# Reading mutations at an antibody interface with an InsJ-like helix-turn-helix protein

Target, an insertion element IS150 protein InsJ-like helix-turn-helix domain-containing protein from Bacillaceae: MVKFTLEQKINGVKQYLSGVEGHRIIAERIGVHSSVFLNWIKQYELHGNEAFLKRYTNYSVQYKLDVLNYMNDNGTSINETAAIFNIPSPSRVREWLKAFDSGGIDALLFHHVSLLY

Starting antibody Fv: VH: EVQLQESGPSLVKPSQTLSLTCSVTGDSITGNTWSWIRKFPGNKLEYMGYIFNTGVAVYHPSLKSRISITRDTSKNQYYLQLNSVTTEDTATYYCASRSGDVWGAGTTVTVSS VL: DIVLTQSPATLSVTPGDSVSLSCRASQSVRSILHWYQQKSHESPRLLIKYAKYRESGIPSRFSGSGSGTDFTLSINSVETEDFGMYFCQQVLTSTHTFGGGTKLEIK

A model of the two together, with the target as the first chain:
Amino acid sequence: MVKFTLEQKINGVKQYLSGVEGHRIIAERIGVHSSVFLNWIKQYELHGNEAFLKRYTNYSVQYKLDVLNYMNDNGTSINETAAIFNIPSPSRVREWLKAFDSGGIDALLFHHVSLLY
Amino acid sequence: EVQLQESGPSLVKPSQTLSLTCSVTGDSITGNTWSWIRKFPGNKLEYMGYIFNTGVAVYHPSLKSRISITRDTSKNQYYLQLNSVTTEDTATYYCASRSGDVWGAGTTVTVSS
Amino acid sequence: DIVLTQSPATLSVTPGDSVSLSCRASQSVRSILHWYQQKSHESPRLLIKYAKYRESGIPSRFSGSGSGTDFTLSINSVETEDFGMYFCQQVLTSTHTFGGGTKLEIK
Repeated sequence: MVKFTLEQKINGVKQYLSGVEGHRIIAERIGVHSSVFLNWIKQYELHGNEAFLKRYTNYSVQYKLDVLNYMNDNGTSINETAAIFNIPSPSRVREWLKAFDSGGIDALLFHHVSLLY
Repeated sequence: EVQLQESGPSLVKPSQTLSLTCSVTGDSITGNTWSWIRKFPGNKLEYMGYIFNTGVAVYHPSLKSRISITRDTSKNQYYLQLNSVTTEDTATYYCASRSGDVWGAGTTVTVSS
Repeated sequence: DIVLTQSPATLSVTPGDSVSLSCRASQSVRSILHWYQQKSHESPRLLIKYAKYRESGIPSRFSGSGSGTDFTLSINSVETEDFGMYFCQQVLTSTHTFGGGTKLEIK
């Protein structure tokens, strides 16, 4: 898996914000999928230079539920929600939503408890 | 060891803004989600709202028009503002971790002319 | 709008008795319910998380059960230090509603 440094992400977003080139061209040149690059742009617009710093990465069951409740209460998309909470991968939010929809929070609760063994 | 301490006025006049500070020691406020809860005379508890590790705040719908929860990460503090208070806002105010395992001692605020 | 109804409002017992406190939700909260104790002039103390998981340092005489809409906090052999207020709290929705409380008092 290709990792991108903080500087690479910020530089790419600043190239886009300069207004000279479209996001697809910049994403291709960097070697990142255009959908991922659009998420970087959104994160930077919301959080500035702090967008890509290491963040709270261990998510409790209650944190996941609180994020899903925010999404429902405010009508934000999965990608918007990930950007708002500075979650690096929108797929994490999608996974939480899927677990809640299919097995409810009780299924997530049992998974969290089993990690304590 | 995480500790929480509320501070602010004990007396506020009606129609004014109640402002409280929660000082957090023993952990960074960016590592958790933090709450404001109040206890009315008569032992009724009300969950007022909380602030995520990112600074996003969520409020109880009945308070949404007049509540604000904010933070200052450099001071490791988070704050409650409650606008346009009435005598019905007289309560003991607590800051607490979102999980409910750590609470401040509480500060009693009386709203009176 | 989830309403938590605690019963009884007051429970008078002699130390050594075993008791059960009820919390009923107006709609399912799954298992996403906590129990707190609050003694006079103290902050609330978390006892039970997620209906049945006792918090660290809580004596084993406290236990929780239930799911959906009906929840019970049980205290086996009440001690004098157990007297005070007991609250349930749903944390499934963003309102995090508390119940009205049950006062446990000496008979």

Binder residues carry HC (heavy chain) or LC (light chain); all others belong to the target. Numbering runs sequentially along each chain. Every structure and outcome here is a computer prediction, untested in the laboratory.

The site centers on the target's helical stretch from Gln62 to Asp73. The HC also reaches Phe85, while the LC covers Ile105 and Leu109. Each variant is compared with the reference, the best design so far, beginning with the starting antibody.

## 1. LC position 32

LC Ile32 rests against Ile105. What does mutating isoleucine 32 to threonine do?

Result: The prediction is essentially unchanged, and the reference stays. Threonine still meets Ile105, although LC Val91 loses hold of Gln62. A smaller, more polar side chain seems tolerable here.

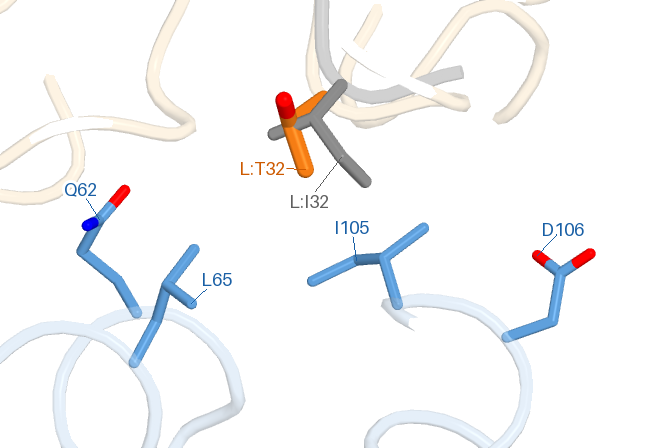
LC isoleucine 32 to threonine near Gln62, Leu65 and Ile105, with the old side chain gray, the new one orange and target residues blue. Each close-up shows one of several predicted models, with close polar atoms joined by dashes; only those that persist from model to model count as bonds in the text.

## 2. LC position 50

LC Tyr50 hydrogen-bonds to Gln62 and lies against Leu109. How does tyrosine 50 to leucine fare?

Result: The mutation is predicted to weaken binding and is dropped. Leucine makes no lasting contact, probably because it lacks both the ring's reach and its hydroxyl.

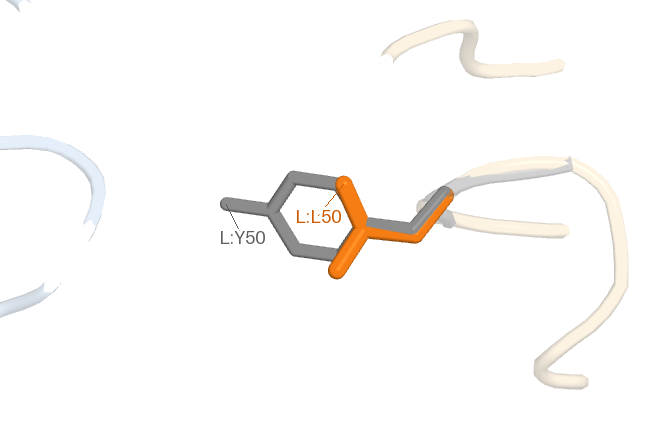
LC tyrosine 50 to leucine, with the old binder overlaid on the new pose and no target residue near enough to draw.

## 3. HC position 52

HC Phe52 sits among Tyr63, Asp66, Val67 and Phe85. What follows from phenylalanine 52 to proline?

Result: This variant comes out behind in the prediction and is set aside. Proline disengages from the target, and HC Val56 loses Tyr70 and Phe85. New hydrogen bonds elsewhere do not compensate. Proline's constrained backbone may distort the CDR-H2 loop.

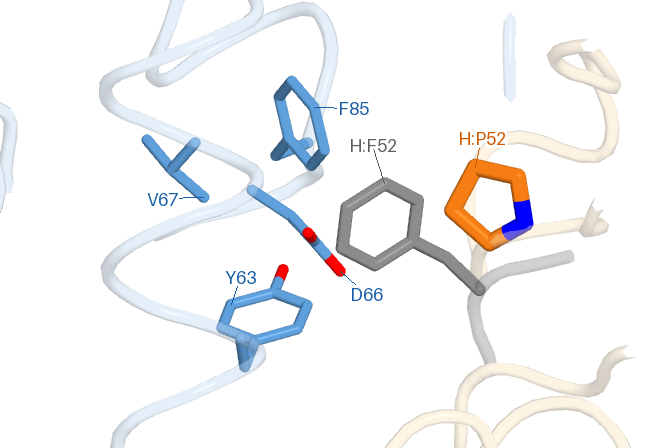
HC phenylalanine 52 to proline beside Tyr63, Asp66, Val67 and Phe85.

## 4. HC position 98

HC Arg98 forms a salt bridge with Asp66 and leans on Gln62. What happens with arginine 98 to serine?

Result: The mutation is predicted to stabilize the complex, and the variant becomes the reference. Serine has no persistent target contact, but LC His96 now hydrogen-bonds to Asp66. Removing the long arginine may let a better-placed partner reach that carboxylate.

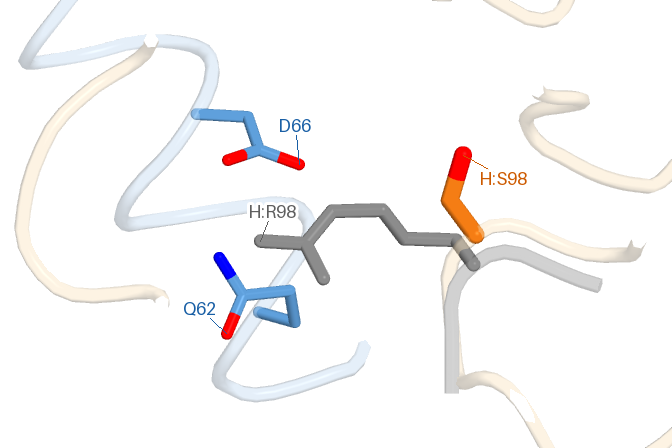
HC arginine 98 to serine near Gln62 and Asp66.

## 5. HC position 56

HC Val56 touches the rings of Tyr70 and Phe85. How does valine 56 to tryptophan compare?

Result: It falls far behind in the prediction and is discarded. Tryptophan keeps Phe85 but trades Tyr70 for Ile84, and HC Asn53 loses its hydrogen bond to Tyr63. Although contacts appear elsewhere, the bulky ring probably displaces the loop.

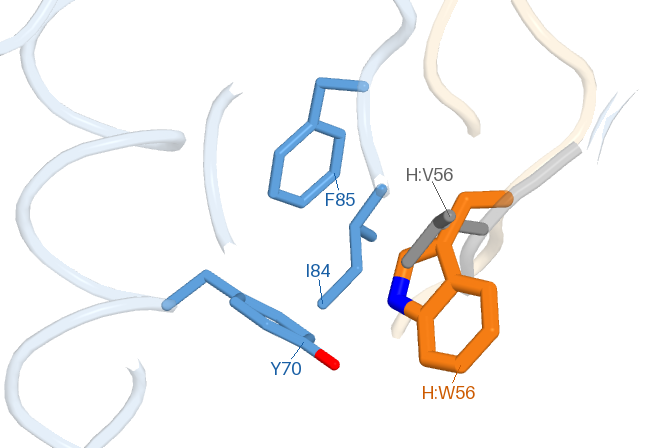
HC valine 56 to tryptophan among Tyr70, Ile84 and Phe85.

## 6. HC position 29 and LC position 32

HC Ile29 has no regular target partner, while LC Ile32 contacts Leu65 and Ile105. What comes of combining HC isoleucine 29 to threonine with LC isoleucine 32 to valine?

Result: The pair is predicted to strengthen binding, and both enter the reference. HC Thr29 hydrogen-bonds to Thr57, and LC Val32 nestles against Phe100 and Ile105. HC Thr30 and HC Gly31 also engage the target loop from Asn58 to Ser60. This wider footprint may explain the gain, but neither mutation can be credited alone.

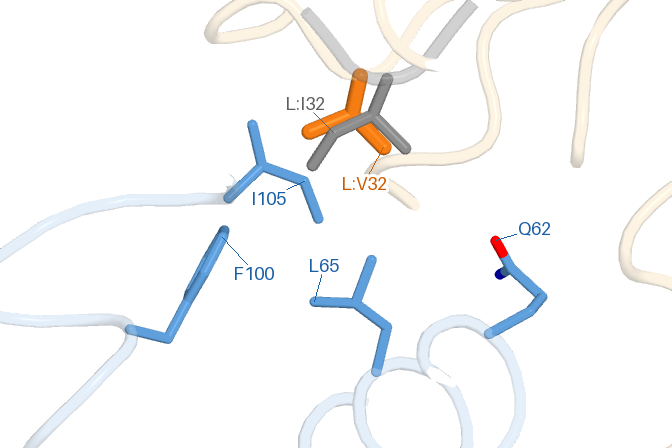
LC isoleucine 32 to valine near Leu65, Phe100 and Ile105.

## 7. HC position 30

HC Thr30 lies along Asn58, Tyr59 and Ser60. Does threonine 30 to isoleucine matter?

Result: The two designs are about level in the prediction, so threonine stays. Isoleucine retains Tyr59 and Ser60, suggesting that the hydroxyl contributes little.

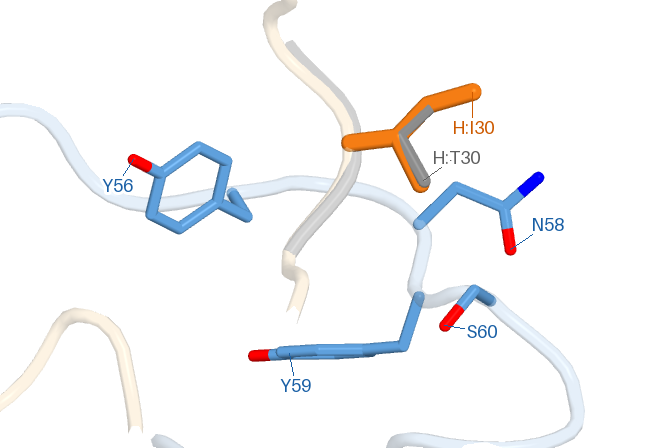
HC threonine 30 to isoleucine beside Asn58, Tyr59 and Ser60.

## 8. LC position 30

LC Arg30 lies against Phe100 and hydrogen-bonds to its backbone. What is the effect of arginine 30 to isoleucine?

Result: The mutation is predicted to destabilize the complex and is not kept. Isoleucine only grazes Phe100. Its shorter side chain cannot donate a hydrogen bond, which likely explains the loss.

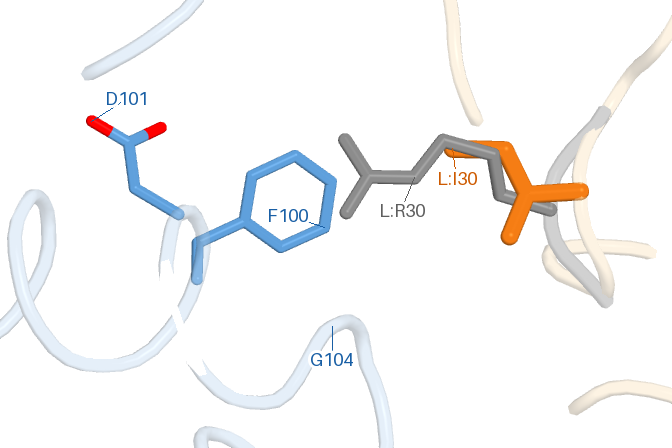
LC arginine 30 to isoleucine near Phe100, Asp101 and Gly104.

## 9. HC position 29

HC Thr29 hydrogen-bonds to Thr57 through backbone and side chain. How does threonine 29 to glutamine fare?

Result: Predicted binding holds about steady, and the reference stands. Glutamine only brushes Tyr56, Thr57 and Asn58, while HC Arg71 gains a salt bridge with Glu50. The Thr57 bonds appear dispensable, or offset by the new bridge.

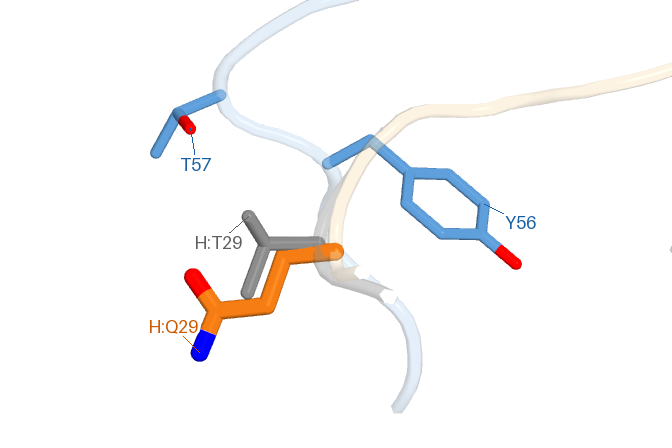
HC threonine 29 to glutamine beside Tyr56 and Thr57.

## 10. LC position 91

LC Val91 contacts Gln62 and hydrogen-bonds to it through its own backbone. What does valine 91 to glutamate do?

Result: It is predicted to weaken binding greatly and is rejected. Glutamate keeps both interactions, so these do not explain the drop. HC contacts with Thr57, Ser60 and Asp66 are lost; perhaps a partly buried negative charge near Asp66 unsettles the interface.

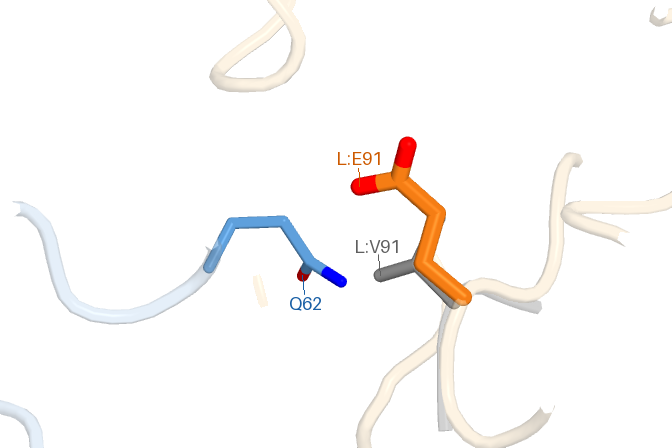
LC valine 91 to glutamate next to Gln62.

## 11. HC position 52

HC Phe52 still touches Tyr63, Asp66, Val67 and Phe85. What about phenylalanine 52 to alanine?

Result: The prediction is roughly a tie, so phenylalanine remains. Alanine reaches only Phe85, while HC Val56 picks up Ile84 and HC Arg71 pairs with Glu50. The ring seems replaceable, suggesting that proline's problem in the earlier design was its backbone.

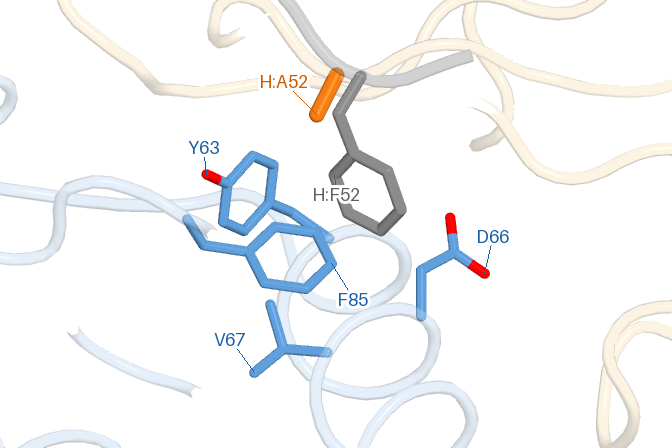
HC phenylalanine 52 to alanine beside Tyr63, Asp66, Val67 and Phe85.

## 12. HC positions 29 and 54

HC Thr29 bonds to Thr57, and HC Thr54 rests on His47 and Phe85. What happens when threonine 29 to isoleucine accompanies threonine 54 to proline?

Result: The variant comes out far behind in the prediction, and neither mutation is kept. Proline preserves both contacts, but isoleucine loses Thr57, and neighboring HC residues lose contacts with Asn58, Tyr59 and Ser60. Release of that loop is a plausible cause, though either mutation could be responsible.

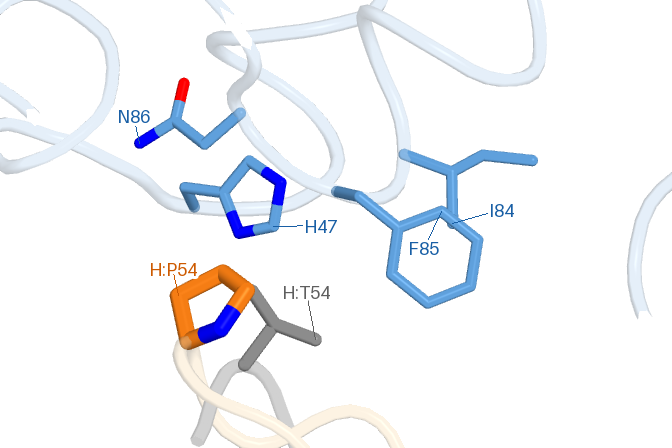
HC threonine 54 to proline near His47, Ile84 and Phe85.

## 13. HC position 33

HC Thr33 touches Tyr63 and hydrogen-bonds to Asp66. How does threonine 33 to valine compare?

Result: Predicted binding is much the same, leaving the reference in place. Valine keeps Tyr63 but cannot bond to Asp66. HC Ser98 takes up that role, which may cushion the loss.

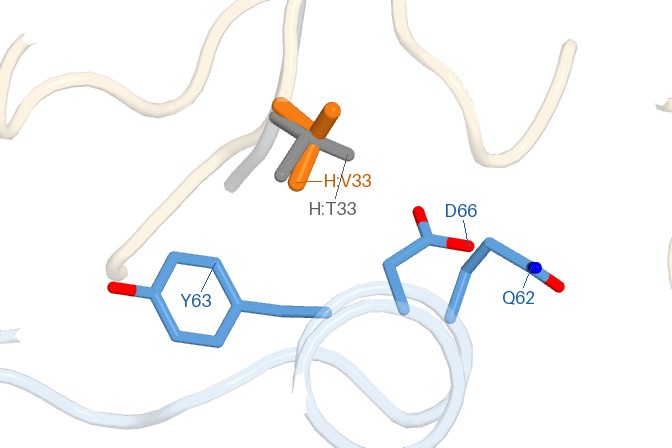
HC threonine 33 to valine near Gln62, Tyr63 and Asp66.

## 14. HC position 54

HC Thr54 contacts His47 and Phe85. Does threonine 54 to valine make a difference?

Result: The prediction scarcely moves, and threonine is retained. Similarly shaped valine keeps both partners, so the hydroxyl appears unnecessary.

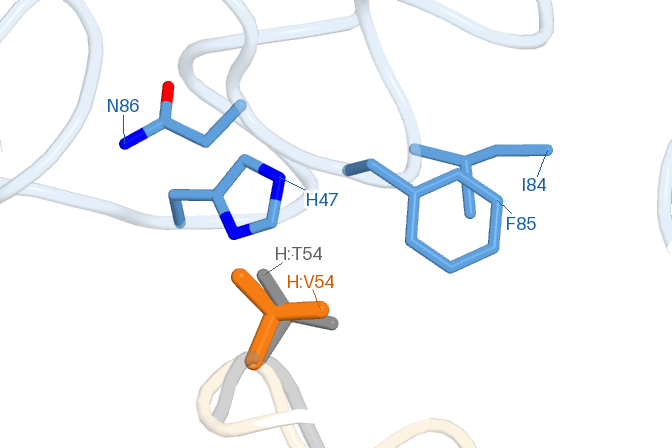
HC threonine 54 to valine near His47, Ile84 and Phe85.

## 15. HC position 31

HC Gly31 makes backbone hydrogen bonds with Asn58 and Ser60. What follows from glycine 31 to tyrosine?

Result: This variant comes out ahead in the prediction and becomes the reference. Tyrosine preserves those bonds, settles against Tyr56, Tyr59 and Tyr63, and hydrogen-bonds to the Tyr56 backbone. HC Arg71 gains the Glu50 salt bridge, while HC Thr29 loses its backbone pairing with Thr57. The ring probably fills an aromatic hollow that glycine leaves empty.

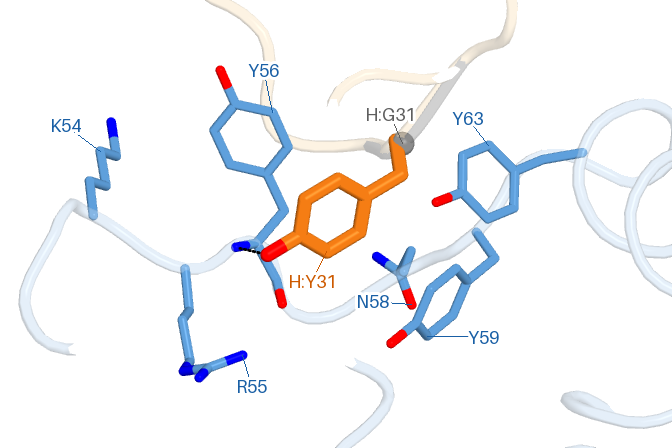
HC glycine 31 to tyrosine among Tyr56, Asn58, Tyr59 and Tyr63.

## The final design

The best design carries HC isoleucine 29 to threonine, HC glycine 31 to tyrosine, HC arginine 98 to serine and LC isoleucine 32 to valine. It comes out far ahead of the start in the prediction, with a confidently modelled interface.

Final sequence: VH: EVQLQESGPSLVKPSQTLSLTCSVTGDSTTYNTWSWIRKFPGNKLEYMGYIFNTGVAVYHPSLKSRISITRDTSKNQYYLQLNSVTTEDTATYYCASSSGDVWGAGTTVTVSS VL: DIVLTQSPATLSVTPGDSVSLSCRASQSVRSVLHWYQQKSHESPRLLIKYAKYRESGIPSRFSGSGSGTDFTLSINSVETEDFGMYFCQQVLTSTHTFGGGTKLEIK

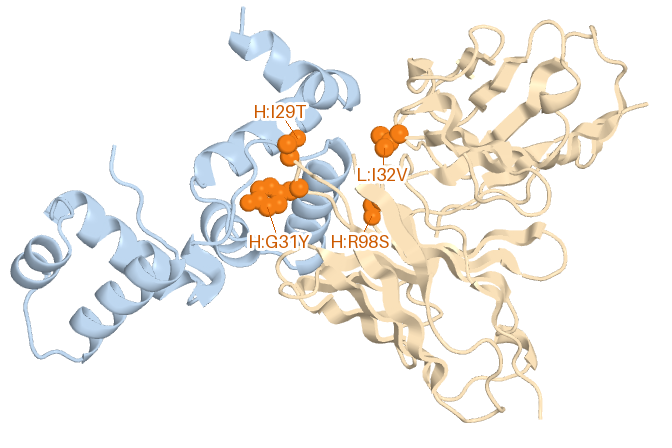
The final complex, with the target pale blue, the binder pale orange and side chains that differ from the start as orange spheres.

## What this target wants

The predictions favor a binder that grips the Gln62 to Tyr70 helical face and extends to both sides. On one side, CDR-H1 pairs with the backbone of Asn58 and Ser60, with tyrosine at HC 31 among the target's tyrosines. On the other, LC Arg30 reaches the Phe100 backbone, a compact side chain at LC 32 meets Ile105, and LC Tyr50 covers Leu109.

In the center, they favor serine over arginine at HC 98, with HC Thr33 and LC His96 hydrogen-bonding to Asp66. Valine suits both HC 56, against Tyr70 and Phe85, and LC 91, beside Gln62. HC 29, 30, 33, 52 and 54 each tolerate a substitution without predicted gain.

The predictions disfavor tryptophan at HC 56, glutamate at LC 91, proline at HC 52, leucine at LC 50, isoleucine at LC 30, and isoleucine at HC 29 combined with proline at HC 54.